The surface this binder covers is a long, mostly nonpolar strip running along the helices of a WXG100 family type VII secretion target from Nocardioides. Leucines, methionines and aromatic rings fill the strip, and acidic side chains line its edges.

The target sequence is: MAGTGGNAYSIELAELDSIVADLEHCEAALDLMTGDLERDMRRFHSVWEGVSADAQREAQQEWEQGMQAMRVALAELRAAARTAHSNYTRVVDENTALWRSLG

The starting design, a 94-residue minibinder, is: DMLEKVKTLKKYVKFLMDKDDEKLEKPEKEDDGDDDVEEFLKKYERKWDVLKIMMKELNRLEDVLEEMKKEKEDDDDDDDDDDDEEERRRRRRD

This is the structural model for those sequences.
Amino acid sequence: MAGTGGNAYSIELAELDSIVADLEHCEAALDLMTGDLERDMRRFHSVWEGVSADAQREAQQEWEQGMQAMRVALAELRAAARTAHSNYTRVVDENTALWRSLG
Amino acid sequence: DMLEKVKTLKKYVKFLMDKDDEKLEKPEKEDDGDDDVEEFLKKYERKWDVLKIMMKELNRLEDVLEEMKKEKEDDDDDDDDDDDEEERRRRRRD
């Protein structure tokens, strides 16, 4: 009904959604892995005994900063994908309403 | 622009990959025979694998976005086919 070119674009919007969902699953997995590694690292501090304990703490803080920046960027990407989906839907609906009003 | 957001996200994924690589370098000189340390190192490797998957998906996403951008440019040339079929269906129902 909405024309064939619109179908190709909607298929690509669906693939966009799928990729963003995969990225969100990866981010969630990284969060879990980071938590597990933090617990293990606390246990290993007593074994490592080293000068590197402060270096590891600093590296963990930098990691968490990067994780937070990645989360924000991914959320912005998801919001942009939702906006693209809404804009496409609105244009299709407006074209349909325009046709009915001409009738 | 979604391409800009993808490039920003790739930047942060790459930052995390660089930081993960630095941490992995330091623990590798431990004694054999501590299974907990070896399991810890395997968890580090799994993080790297997830980051590689994210980078691959982001590259794929760039490809999808470039195709969508090309379709928008082609749509400017496209003749909109009239969908007068709705009007004909309405008339036929009468």

The binder lays its first two helices along this strip. All structures and effects described here come from computer prediction, with no laboratory measurement behind them. Each design is made from, and compared with, the best so far, called the incumbent. Substitutions always refer to binder residues.

The first design combines M2Q and V50A, and its predicted binding is much weaker. In helix 1, M2 rests against target L16, L77 and A80, whereas glutamine keeps only L77. In helix 2, V50 touches target C26, L30 and M33, and the shorter alanine no longer reaches C26. Both substitutions remove nonpolar contact, so either could be responsible.

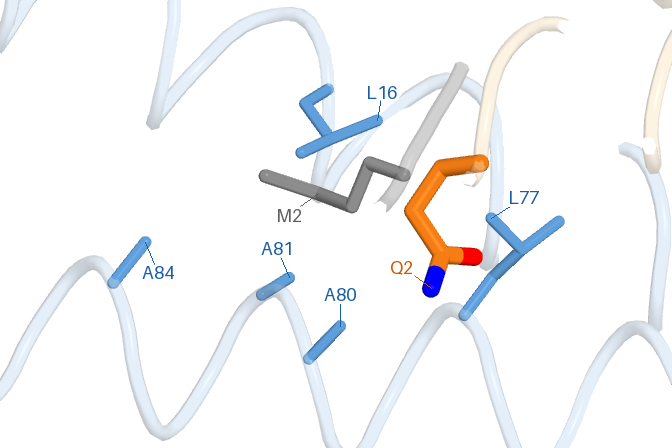
M2Q near target L16, L77 and A80, with the old side chain in gray, the new one in orange and target residues in blue. Only one of the repeated predictions is pictured each time, with dashes for its possible hydrogen bonds; some don't hold up in repeat predictions, and the text doesn't count them.

L51N together with M54K is predicted to destabilize the complex severely. In the incumbent, L51 lies against target L30 and W63, and M54 against target L23, C26 and M70. The variant has no reliable modelled position on the target. A plausible reason is that an amide and a charge give up water here without finding polar partners.

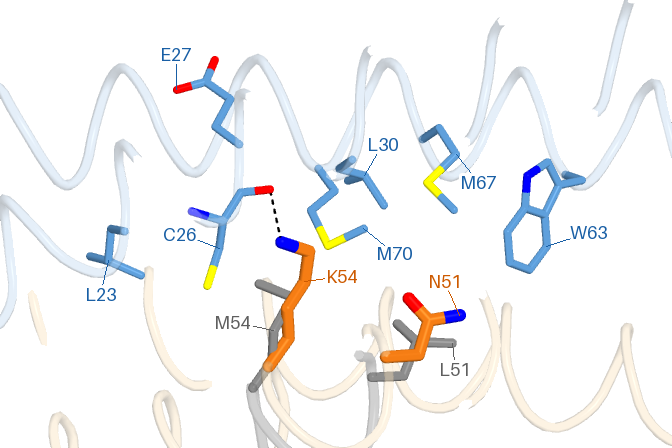
L51N and M54K among target L23, C26, L30, W63 and M70.

With V37T and L58M, the binder is predicted to bind worse. V37 touches target W48, but threonine, similar in shape and more polar, holds no consistent contact. Methionine at 58 still meets target L23, as leucine does. A salt bridge from binder D36 to target R43 also disappears. The lost contacts may explain the decline, though the methionine could contribute too.

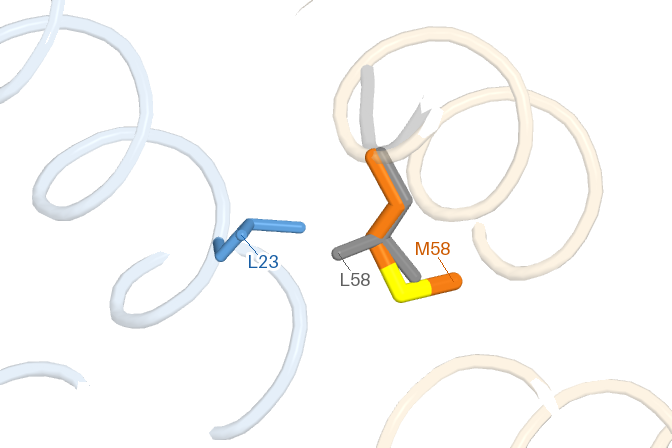
L58M beside target L23.

E57K, made alone, is predicted to stabilize the complex. The original glutamate in helix 2 lies against target L23, close to the like charge of target D22. Lysine keeps the L23 contact and forms a salt bridge with D22, so the gain probably comes from turning repulsion into attraction. Binder K43 also picks up a salt bridge to target D36. This design becomes the incumbent.

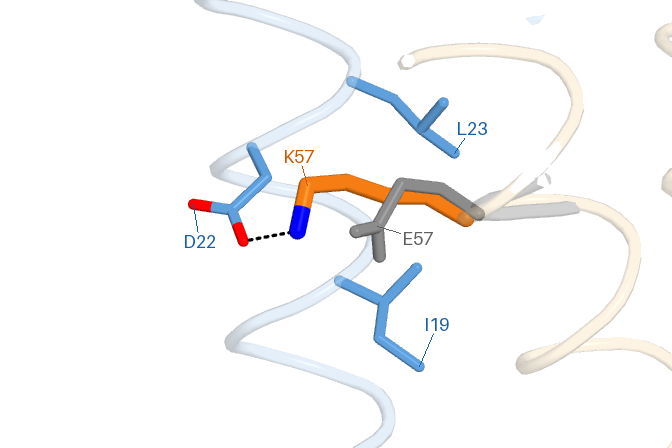
E57K with target I19, D22 and L23.

R89K leaves predicted binding essentially unchanged. The position is in helix 3, where neither side chain makes lasting contact with the target, and the charge is conserved. The incumbent keeps its arginine.

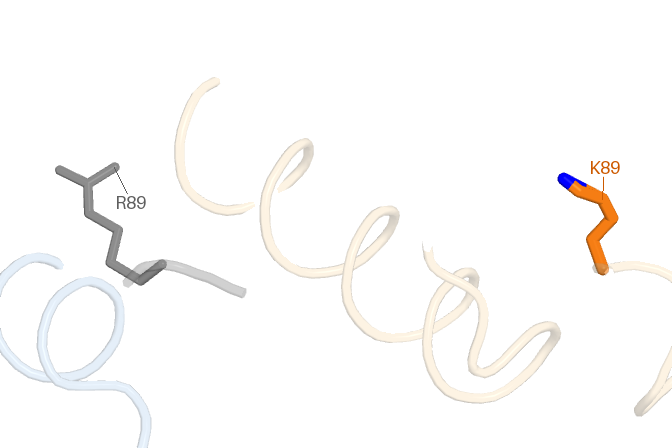
R89K, with the old binder laid onto the new pose and no target residue close enough to draw.

The pair K5F and L61N is predicted to bind far worse. K5 normally runs along target L77 and A80 and forms a salt bridge with target E76, while L61 sits against target L16, I19 and L77. The variant cannot be placed with confidence, so its contacts are unknown. A polar amide among aliphatic side chains is a likely liability, but the bulky ring at 5 may also fit poorly.

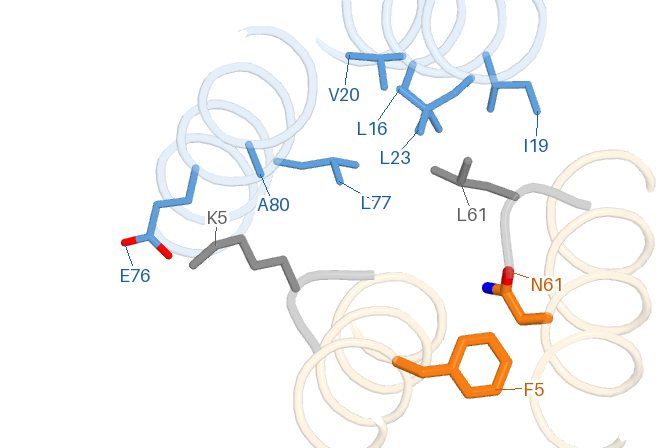
K5F and L61N laid onto the earlier design's pose, near target L16, I19, E76 and L77.

Predicted binding falls sharply with K23R and M54E. K23 only grazes target Q56 and A59, and arginine conserves its charge, whereas M54 is engaged with target L23, C26 and M70. Again no dependable binding arrangement emerges. Charges of both signs at 54 have now accompanied large losses, which suggests that the site needs a nonpolar residue, although neither substitution is tested alone.

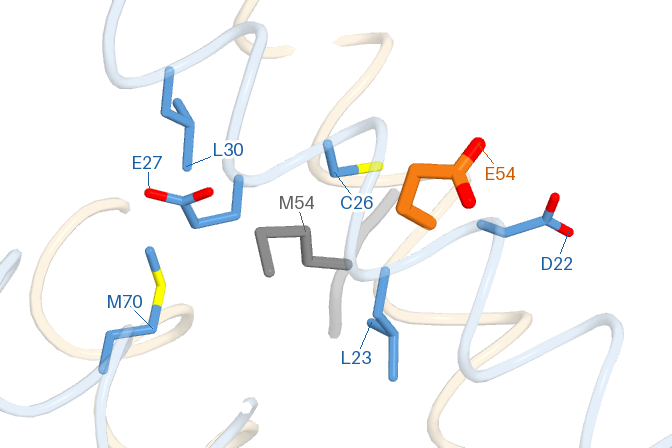
M54E laid onto the earlier design's pose, facing target L23, C26 and M70.

Next come V50Y and D83P, which are predicted to destabilize the complex. Tyrosine keeps valine's contacts with target C26, L30 and M33 and adds A29, but nearby binder K43 and K47 lose contact with target L37 and M33, respectively. Position 83 stays away from the target with either residue. The ring may crowd the interface, or proline may disturb helix 3. Either way, touching more residues at one position does not guarantee a gain.

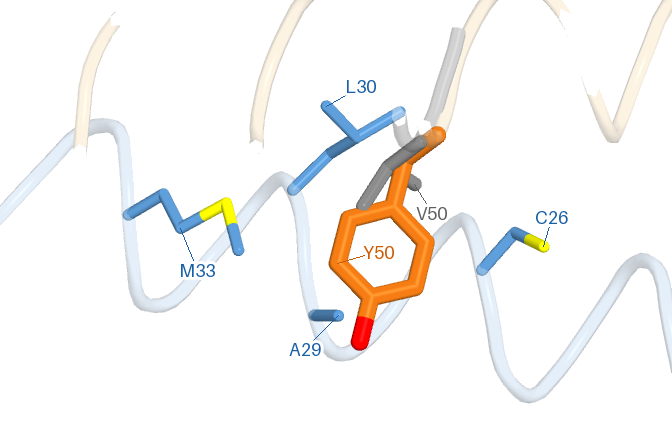
V50Y against target C26, A29, L30 and M33.

For L16Q alone, predicted binding is much weaker. This helix 1 leucine nestles among target W63, G66, M67 and M70. Glutamine hydrogen-bonds to the backbone of W63 and still touches G66 and M70, but it loses the packing against W63 and M67. One hydrogen bond apparently cannot repay the loss of a well-fitted hydrocarbon side chain.

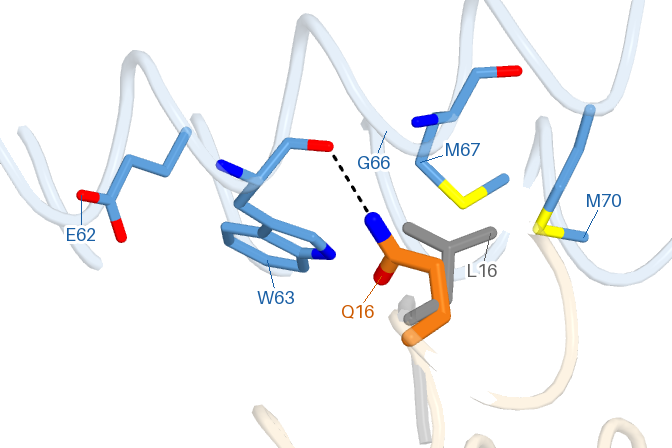
L16Q with target W63, G66, M67 and M70.

A design carrying F40L and E71I is predicted to bind better. The two positions lie toward opposite ends of helix 2. F40 touches target L37, D40, M41, F44 and W48, of which leucine keeps M41 and F44. E71 sits near the like charge of target E12, whereas isoleucine removes that pairing and packs against target A8 and Y9. Binder V64 and M68 also gain contact with target L16. Relieved repulsion and new packing offer a reasonable explanation, but the substitutions are not separated. Both pass into the new incumbent.

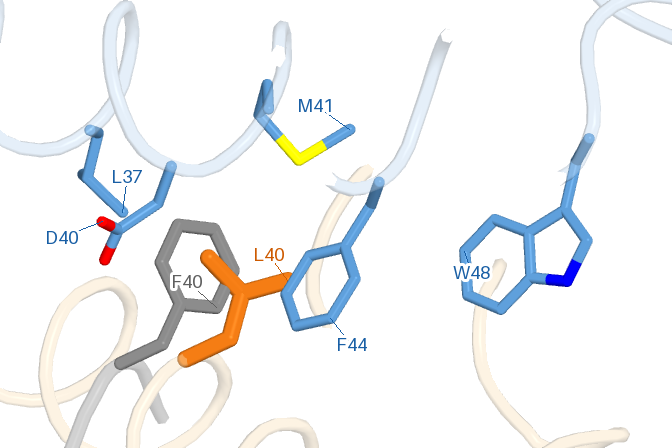
F40L with target L37, D40, M41, F44 and W48.

E30L makes no appreciable difference to predicted binding. The glutamate sits in a binder loop and just brushes target W48, and leucine finds no regular partner. The added nonpolar surface seems to go unused, and the incumbent stands.

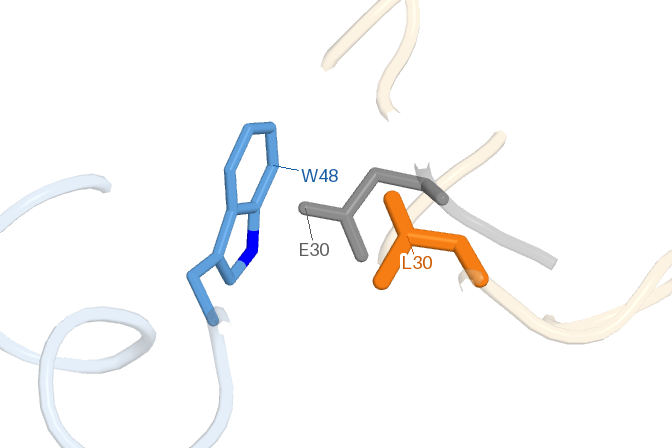
E30L near target W48.

With K5A and K47I, the complex is predicted to be about as stable as before. Alanine keeps target L77 but gives up A80 and the salt bridge to E76. Isoleucine keeps target M33 and W63 while losing L30 and L37. The contacts do not explain why these losses cost so little. Neither lysine appears essential, though the pair is not adopted.

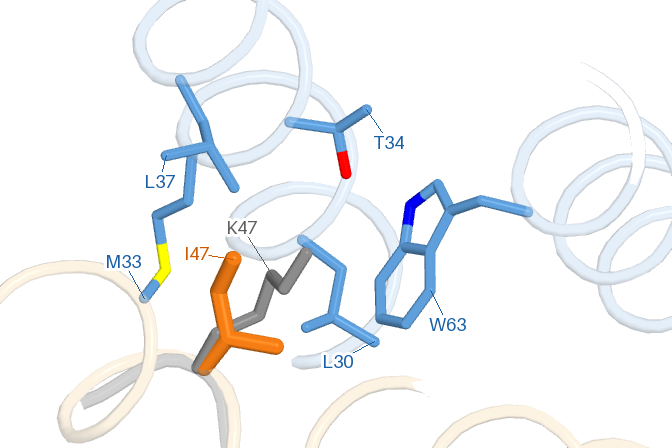
K47I among target L30, M33, L37 and W63.

D36E is predicted to bind about as well as the incumbent. Aspartate and glutamate both lie against target F44, so the extra methylene preserves the charge and the partner. Binder P27 and L40 gain contact with target W48, without evident benefit.

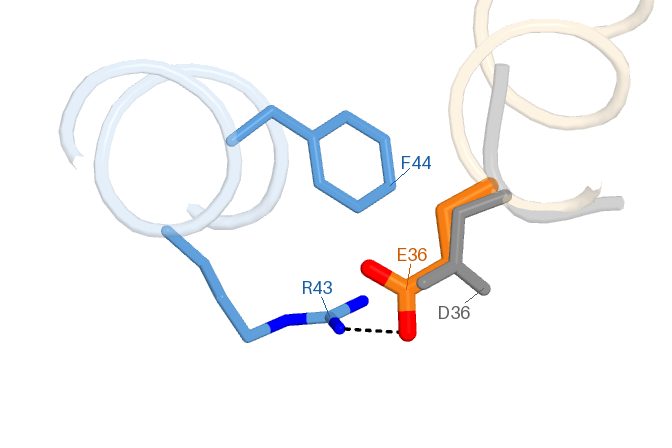
D36E beside target R43 and F44.

Combining D36E with D74A also has a neutral predicted effect. Position 36 again touches target F44, and position 74, farther along helix 2, does not engage the target as either aspartate or alanine. Its charge appears dispensable, and the incumbent stays.

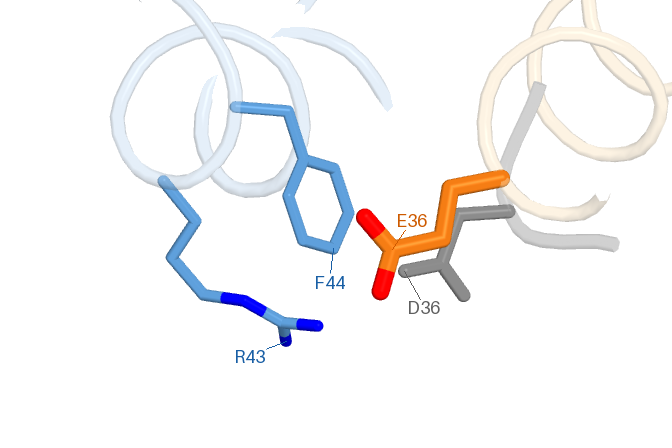
D36E from the paired design, with target R43 and F44.

Predicted binding holds steady with R46A. Both arginine and alanine make only glancing contact with target M33, suggesting that the long charged side chain contributes little. The substitution is not kept.

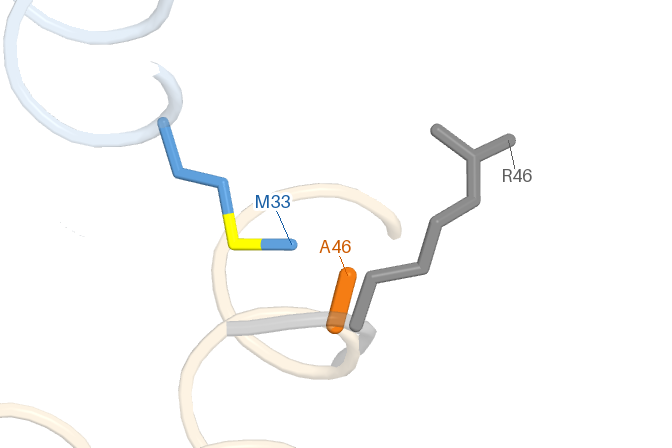
R46A next to target M33.

E30V is predicted neither to stabilize nor to destabilize the complex. Valine trades the faint contact with target W48 for packing against target V47, while binder L40 loses target M41. With two nonpolar replacements giving no gain, this loop position looks peripheral.

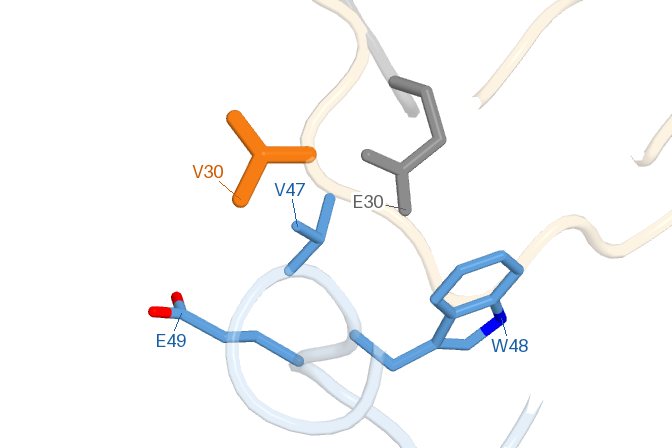
E30V near target V47, W48 and E49.

Shortening an acid with E67D leaves predicted binding about level. Both side chains touch target E12 from helix 2, and aspartate brings its negative charge close to that of E12. Any added repulsion seems too small to matter, and E67 remains.

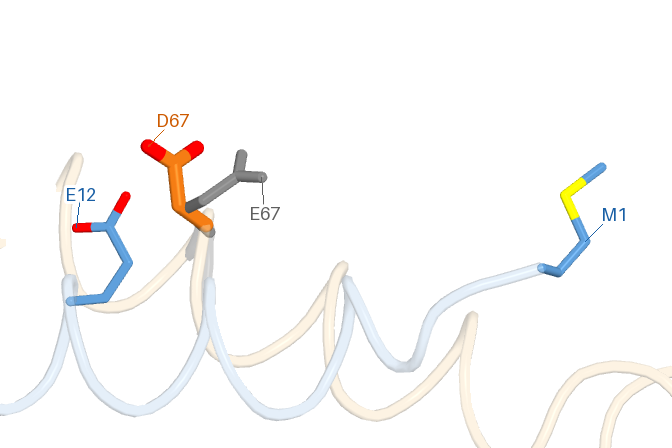
E67D with target M1 and E12.

The single substitution L16F is predicted to destabilize the complex greatly. Phenylalanine still contacts target W63, G66 and M70 but loses M67. Elsewhere on helix 1, binder M2, K5 and V13 lose contact with target L16, A80 and M70, respectively. The larger, rigid ring may shift the helix out of its seat. Taken with L16Q, this suggests that the site demands the right shape as well as nonpolar character.

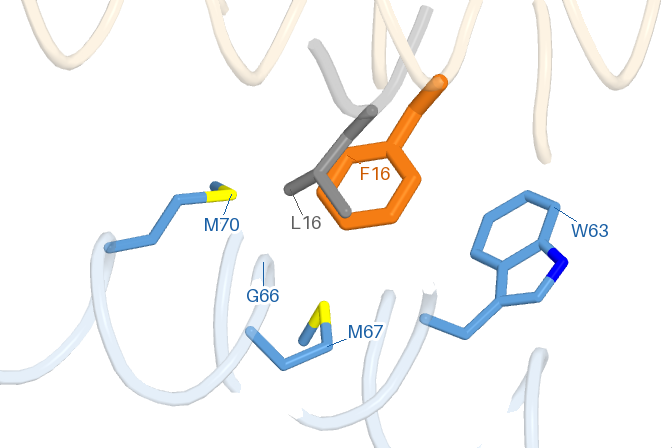
L16F among target W63, G66, M67 and M70.

K19R produces no clear change in predicted binding. Arginine, like lysine, forms a salt bridge with target E62 and lies against target W63, so either base appears to serve this part of helix 1.

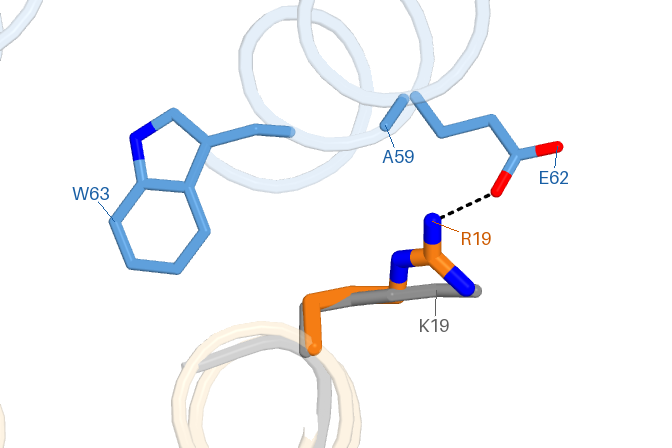
K19R with target A59, E62 and W63.

The best design overall carries F40L, E57K and E71I. It has a confidently modelled interface and is predicted to bind far better than the starting design.

Its sequence is: DMLEKVKTLKKYVKFLMDKDDEKLEKPEKEDDGDDDVEELLKKYERKWDVLKIMMKKLNRLEDVLEEMKKIKEDDDDDDDDDDDEEERRRRRRD

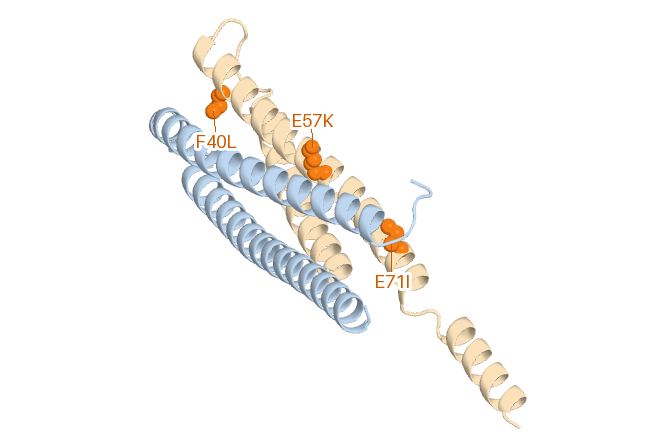
The whole final complex, with the target in pale blue, the binder in pale orange and the side chains that differ from the start as orange spheres.

For this target, the predictions favor a continuous nonpolar face across two binder helices. The clearest requirement is leucine at binder position 16, fitted against target W63, G66, M67 and M70, where both a polar amide and an aromatic ring are costly. Paired substitutions argue, less directly, for keeping M2, V37, V50, L51, M54 and L61 nonpolar and close to their present sizes. Binder L9, Y12 and M68 also make extensive contacts, but they are untested.

Along the acidic edges, the predictions favor lysine at binder position 57, opposite target D22, and accept lysine or arginine at 19, opposite target E62. They favor isoleucine at 71, against target A8 and Y9, in combination with leucine at 40. The substitutions tried at binder positions 30, 36, 46, 67, 74 and 89 offer little. The things to avoid are charges or amides in the nonpolar center, bulky rings where a smaller side chain already fits, and an acid facing target D22.